Biochemist: A lone glutamine amid largely hydrophobic side chains marks this site on YhcF, a GntR-family transcriptional regulator from Curtobacterium.

The target is: MIGSGAPTGADAIAELIRGQIAVGLLAPGARLPSVRQLARDMSVAPGTVAKAFQRLDAEGFVVTRLGSGTRVAERSGALPGAILDTLRRSVEDADRHNVGIEQLHAALDAMWAAEHPTPPE

The starting nanobody is: DVQLVESGGGLVQAGGSLRLSCAASGFPFAFSVLYWGRQAPGKGREWVSFILILIGDTAYASSVKGRFTISRDNAKNTLYLQMNNLKPEDTALYYCAKENGLGPGSSFSWGQGTQVTVSS

Predicted starting complex, target first:
């Protein structure tokens, strides 16, 4: 729920950066702002941004080097063009039909689960 | 609610300069893709410049490259357009726009615009 706060500040920050990488806005090698600068810009604690960067590093989306900051990892990049094209069309159709992002997320999760069933317990 | 409020337009002689501002609120400014666009009388909308706020990457339409500079102040949630060496053909309503999603196919939120008039 968005009310008294996002699910976590660090999770939200990580998702925003991951999304920009996935769509090609943040290219491999792109330098991110420092933890302190981004924390100031967002009015959040530096630890919140640091946690987001650590999560992205652990996931392989960014690389952090002492003295040179955090950059988008070389293996990180835009999704394959075919995937991006399909997603772009889906977003356009959703706009035309007034379908919100929450419904799209739910639909995508359900479709993924249907094609990748978890073994029965 | 997304709000985009432009200011700084006016009447200026050719060769002059103006700086436009766009005060933004209602969205995480640091993670936005913001645009300046313009619409001259009787013509369609034309993109002018954009900025990926997070890292400061910019692009410009060829007609303004070298004369206009997009910038931002993240502390003030404000987007700027410095316009130098203005020409009569730069006369237009200038507006800022926010991409509501990521990448192509996203809808946009628009400001009301600020008028720039360049006299010869």
């Amino acid at each position: 729920m968005i009310g008294s706060g996002a699910p976590t500040g660090a999770d939200a920050i990580a998702e925003l950066i991951r999304g920009q990488i996935a769509v090609g806005l943040l290219a491999p090698g792109a330098r991110l702002p420092s933890v302190r600068q981004l924390a100031r810009d967002m009015s959040v604690a530096p630890g919140t941004v640091a946690k987001a960067f650590q999560r992205l590093d652990a996931e392989g989306f960014v690389v952090t080097r002492l003295g040179s900051g955090t950059r988008v990892a070389e293996r990180s990049g835009a999704l394959p063009g075919a995937i991006l094209d399909t997603l772009r069309r889906s977003v356009e159709d959703a706009d035309r039909h007034n379908v919100g992002i929450e419904q799209l997320h739910a639909a995508l999760d359900a479709m993924w689960a249907a094609e990748h069933p978890t073994p029965p317990e | 609610d997304v709000q985009l409020v432009e200011s700084g337009g006016g009447l200026v002689q050719a060769g002059g300069s103006l700086r436009l501002s766009c005060a933004a609120s209602g969205f995480p400014f640091a993670f936005s893709v913001l645009y300046w666009g313009r619409q001259a009388p009787g013509k369609g909308r034309e993109w002018v410049s954009f900025i990926l706020i997070l890292i400061g990457d910019t692009a410009y339409a060829s007609s303004v490259k070298g004369r206009f500079t997009i910038s931002r102040d993240n502390a003030k949630n404000t987007l700027y357009l410095q316009m130098n060496n203005l020409k009569p053909e730069d006369t237009a309503l200038y507006y800022c726009a926010k991409e509501n999603g990521l990448g192509p196919g996203s809808s946009f939120s628009w400001g009301q615009g600020t008028q720039v008039t360049v006299s010869s």

How do they meet?

Structural biologist: Every structure and change in binding here is predicted, not measured. Numbering is sequential along each chain, without an antibody scheme. The binder's Phe31, in CDR1, rests against target Leu16, Ile17, Leu38 and Met42, with a backbone hydrogen bond to that glutamine, Gln20. CDR2 covers a neighbouring leucine-rich patch, CDR3's Leu102 meets target Gly19 and Val23, and framework Asn74 hydrogen-bonds to target Asp41.

Biochemist: Consider phenylalanine in place of the binder's Ser107, in CDR3. Does it raise, lower or preserve binding?

Structural biologist: It roughly preserves predicted binding. Serine has no stable contact, and the ring only grazes target Asp95, while binder Leu102 loses target Gly19. The starting sequence remains the working design.

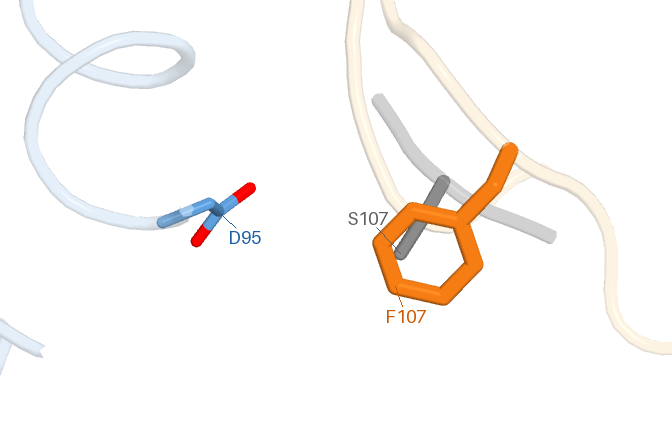
Phenylalanine in place of Ser107 near target Asp95, with the old side chain gray, the new orange and the target blue. The close-ups each come from a single predicted structure, whose polar contacts are dashed; the text follows the consensus of the predictions, so the two can differ.

Biochemist: Would serine in place of Leu52, with tyrosines in place of Ile55 and Leu102, make the binder worse or better?

Structural biologist: Far worse, by prediction. In CDR2, Leu52 ordinarily touches target Leu25, and Ile55 meets target Leu26 and Leu32. The variant has no reliable placement; disrupted hydrophobic packing is plausible, but no substitution can be singled out.

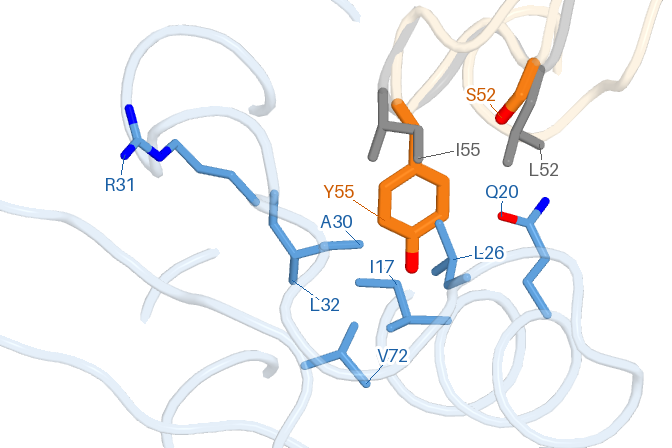
Tyrosine in place of Ile55 and serine in place of Leu52, overlaid on the earlier pose near target Leu26 and Leu32.

Biochemist: Do isoleucines in place of Pro28 and Val33, with alanine in place of Ser106, weaken or strengthen binding?

Structural biologist: They strengthen predicted binding, and all enter the working design. In CDR1, Ile28 reaches target Ala6 where proline had no lasting contact, and Ile33 settles against target Leu25, which valine only brushed. CDR3's position 106 stays unengaged. Added hydrophobic contact probably helps, though the credit cannot be divided.

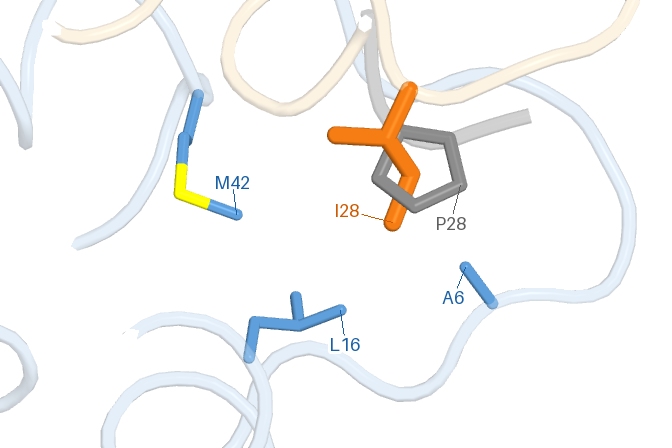
Isoleucine in place of Pro28, with target Ala6, Leu16 and Met42.

Biochemist: Does lysine in place of Glu99, in CDR3, compromise recognition?

Structural biologist: No, predicted recognition improves, and lysine is kept. The charge reverses, but neither residue consistently touches the target, so contacts don't explain the gain.

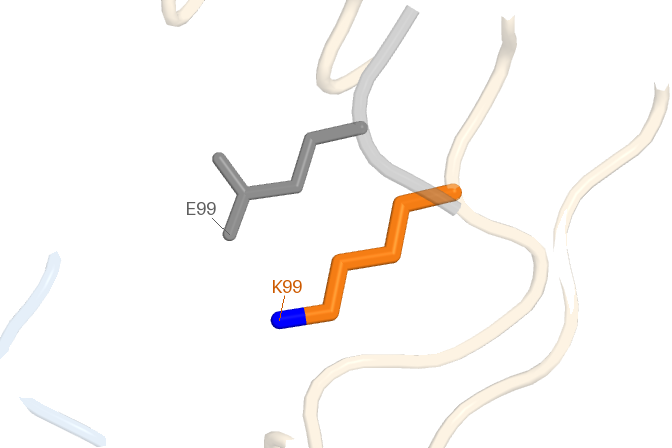
Lysine in place of the binder's Glu99.

Biochemist: Consider glutamate in place of Ser32, glycine in place of Leu102 and serine in place of Pro104. Does binding rise, fall or hold?

Structural biologist: Computed binding falls sharply, and the binder shifts. Glycine gives up leucine's contacts, by now with target Gly19, Gln20 and Val23. Binder positions 32 and 104 are unengaged on either side of this step, making the missing leucine the likeliest cause.

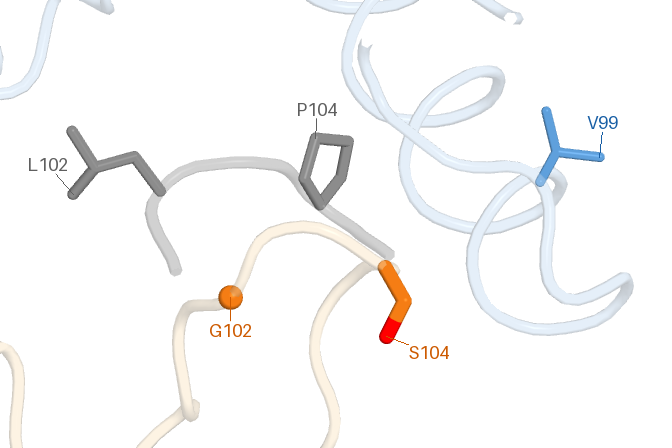
Glycine in place of Leu102 and serine in place of Pro104 near target Val99, with the old binder superimposed.

Biochemist: Hypothetically, would tryptophan in place of Leu54 make the binder worse or better?

Structural biologist: Far worse in the predictions. This CDR2 leucine nestles among target Leu26, Pro33 and Leu38. With tryptophan no dependable arrangement emerges, suggesting its double ring is too bulky there.

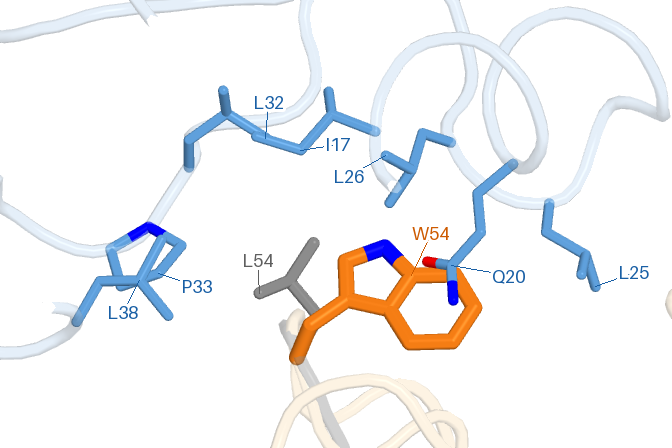
Tryptophan in place of Leu54, overlaid on the earlier pose beside target Leu26, Pro33 and Leu38.

Biochemist: Do alanine in place of Ser32 and leucine in place of Phe108 weaken or strengthen binding?

Structural biologist: They strengthen modelled binding, and both are carried forward. Neither position, in CDR1 and CDR3 respectively, holds a target contact before or after, leaving the gain unexplained.

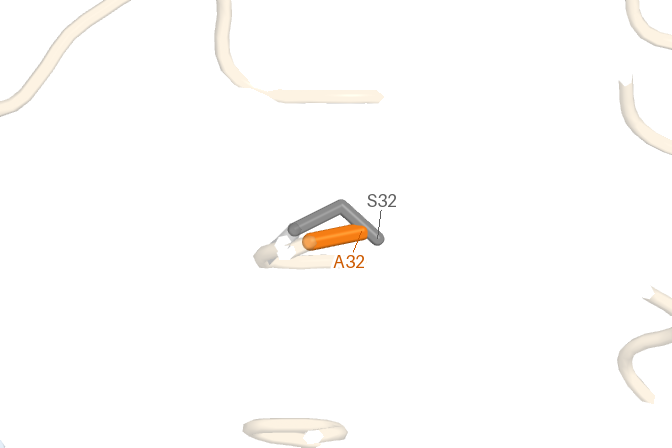
Alanine in place of the binder's Ser32.

Biochemist: Do isoleucine in place of Phe27, valine in place of Leu52 and tryptophan in place of Ile55 compromise recognition?

Structural biologist: Yes, predicted recognition suffers badly, with no trustworthy complex. CDR1's Phe27 had no regular target partner, whereas Leu52 and Ile55 together covered target Leu25, Leu26 and Leu32. Shortening one and enlarging the other may spoil that fit.

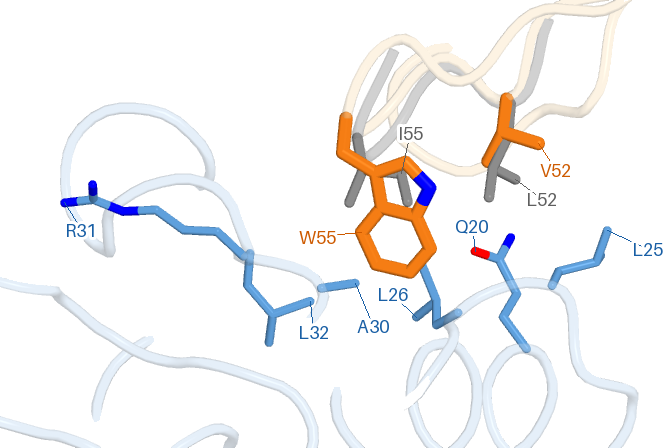
Tryptophan in place of Ile55 and valine in place of Leu52, overlaid on the earlier pose near target Leu25, Leu26 and Leu32.

Biochemist: Consider proline in place of Ile28, glycine in place of Leu102 and phenylalanine in place of Leu108. Is binding raised, lowered or preserved?

Structural biologist: Predicted binding is greatly lowered. Ile28 lay against target Ala6, Pro7 and Met42; proline merely skims Gly5, Pro7 and Met42. Glycine trades leucine's packing for glancing contact with target Val23 and Leu25, and position 108 stays unengaged. Both packing losses could contribute.

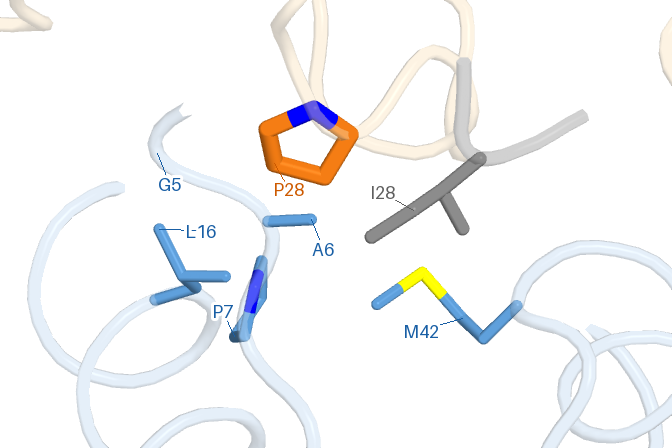
Proline in place of Ile28, with target Gly5, Ala6, Pro7 and Met42.

Biochemist: Would tyrosine in place of Phe31 and leucine in place of Ile33 be worse or better?

Structural biologist: Far worse, as computed, with no convincing placement. Tyrosine would bring a hydroxyl into phenylalanine's hydrophobic pocket, where burying it could be costly. Leucine might also disturb the contact with target Leu25; this step cannot separate the two.

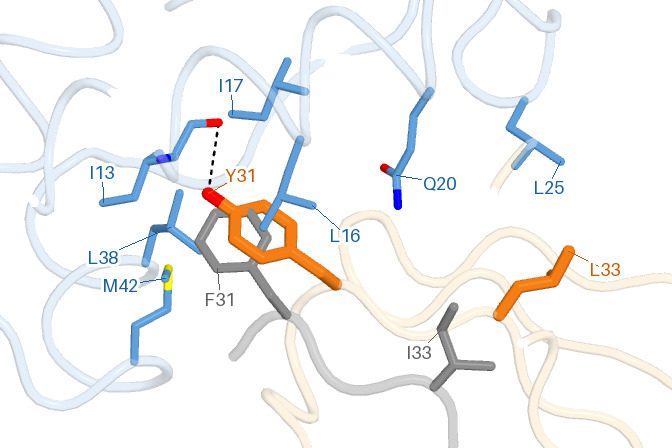
Tyrosine in place of Phe31 and leucine in place of Ile33, with target Leu16, Ile17, Leu25 and Leu38.

Biochemist: Does methionine in place of Phe31 weaken or strengthen binding?

Structural biologist: It weakens predicted binding. Methionine keeps target Leu16, Met42 and the backbone bond to Gln20 but loses Ile17 and Leu38, although binder Ala30 gains target Asp41. A flexible chain apparently fills the pocket less well than a ring.

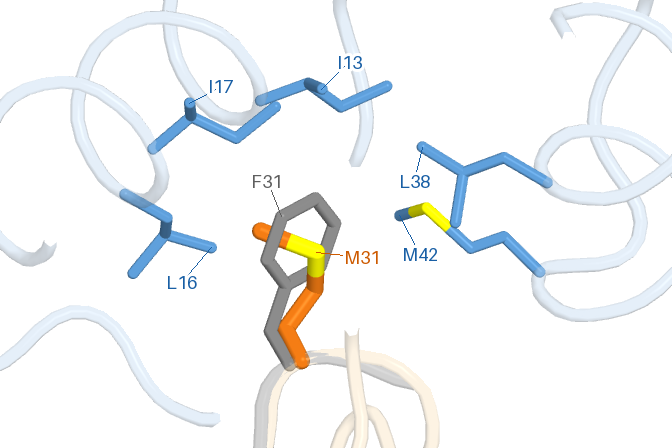
Methionine in place of Phe31 among target Leu16, Ile17, Leu38 and Met42, with the old binder superimposed.

Biochemist: Do serine in place of Ala106 and threonine in place of Ser107 compromise recognition?

Structural biologist: No, modelled recognition is essentially unaffected. These CDR3 positions make no persistent target contact either way, and the working design stands.

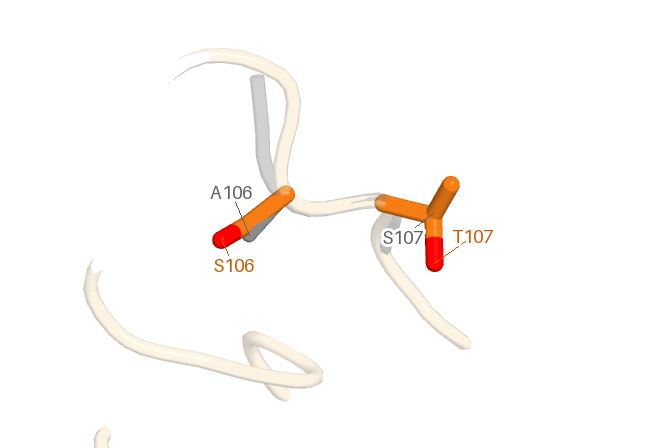
Serine in place of Ala106 and threonine in place of Ser107, with the old binder superimposed.

Biochemist: Consider leucine in place of Phe31. Does it raise, lower or preserve binding?

Structural biologist: It lowers expected binding. Leucine retains target Leu16, Ile17, Leu38 and the Gln20 bond, but exchanges Met42 for Ile13. Binder Leu52 and Leu54 gain target Gln20 and Ile17 respectively, while binder Ile28 loses target Ala6. Like methionine, leucine seems unable to span the pocket as phenylalanine does.

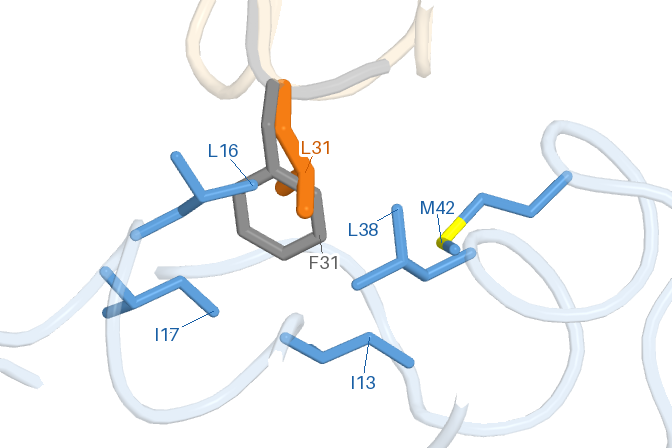
Leucine in place of Phe31 among target Ile13, Leu16, Ile17, Leu38 and Met42, with the old binder superimposed.

Biochemist: Would phenylalanine in place of Ile55 make the binder worse or better?

Structural biologist: Far worse, the prediction says. Isoleucine fits against target Leu26 and Leu32, whereas phenylalanine yields no credible complex. The tyrosine and tryptophan variants fare likewise, suggesting aromatic rings don't fit here.

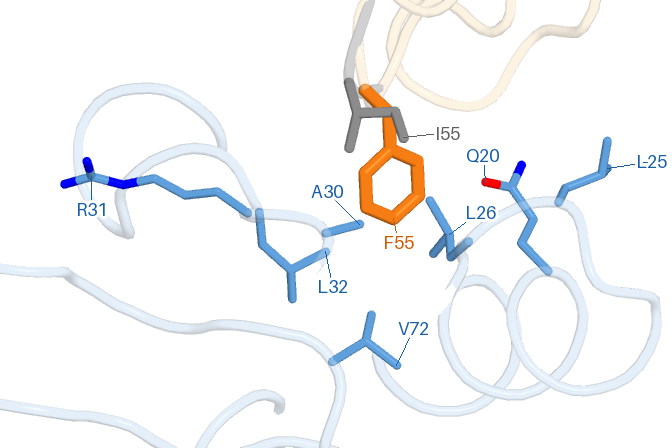
Phenylalanine in place of Ile55, overlaid on the earlier pose near target Leu26 and Leu32.

Biochemist: Does glutamate in place of Ala32, with serines in place of Leu102 and Pro104, weaken or strengthen binding?

Structural biologist: It greatly weakens computed binding. Ser102 loses leucine's hold on the target helix, Glu32 stays unengaged, and Ser104 just grazes target Gly100. The binder shifts, parting its Ile28 from target Met42 and its Ile55 from target Leu32. Every step replacing Leu102 fares badly, though none changes it alone.

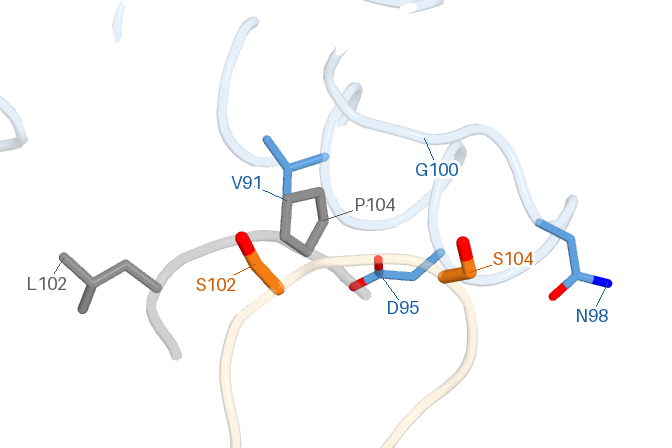
Serines in place of Leu102 and Pro104 near target Val91, Asp95, Asn98 and Gly100, with the old binder superimposed.

Biochemist: Does glycine in place of Leu52 compromise recognition?

Structural biologist: Yes, predicted recognition is severely compromised, and the placement becomes uncertain. Glycine removes the side chain covering target Leu25 and Leu26 and may also loosen CDR2.

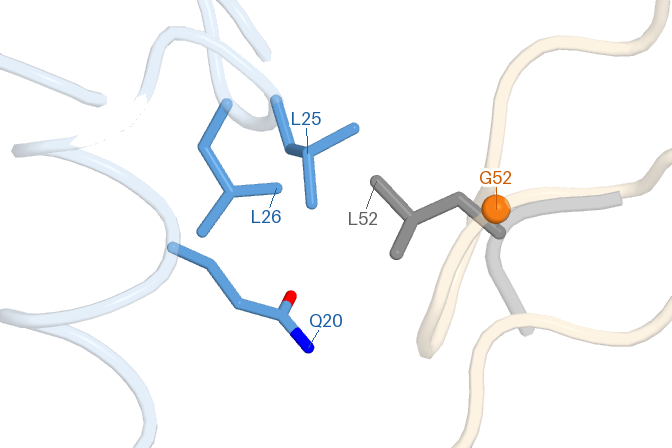
Glycine in place of Leu52, overlaid on the earlier pose near target Gln20, Leu25 and Leu26.

Biochemist: Which design comes out best?

Structural biologist: The one carrying Ile28, Ala32, Ile33, Lys99, Ala106 and Leu108, with a confidently modelled interface and far better predicted binding than the start: DVQLVESGGGLVQAGGSLRLSCAASGFIFAFAILYWGRQAPGKGREWVSFILILIGDTAYASSVKGRFTISRDNAKNTLYLQMNNLKPEDTALYYCAKKNGLGPGASLSWGQGTQVTVSS

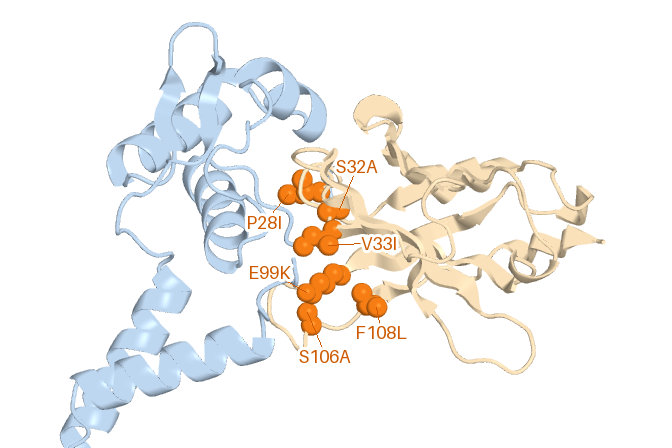
The final complex, target pale blue and binder pale orange, with changed side chains as orange spheres.

Biochemist: What does this target want from a binder?

Structural biologist: The predictions favor closely fitted hydrophobic side chains: phenylalanine at binder position 31, aliphatic Leu52, Leu54 and Ile55 on the leucine-rich patch, and probably Leu102 against the helix and isoleucines at 28 and 33. Hydrogen bonds to target Gln20 and Asp41 accompany that packing, and lysine is preferred to glutamate at binder position 99 for unclear reasons. They disfavor aromatic bulk at 54 or 55, smaller side chains at 31, and stripping the side chain from 52 or, probably, 102.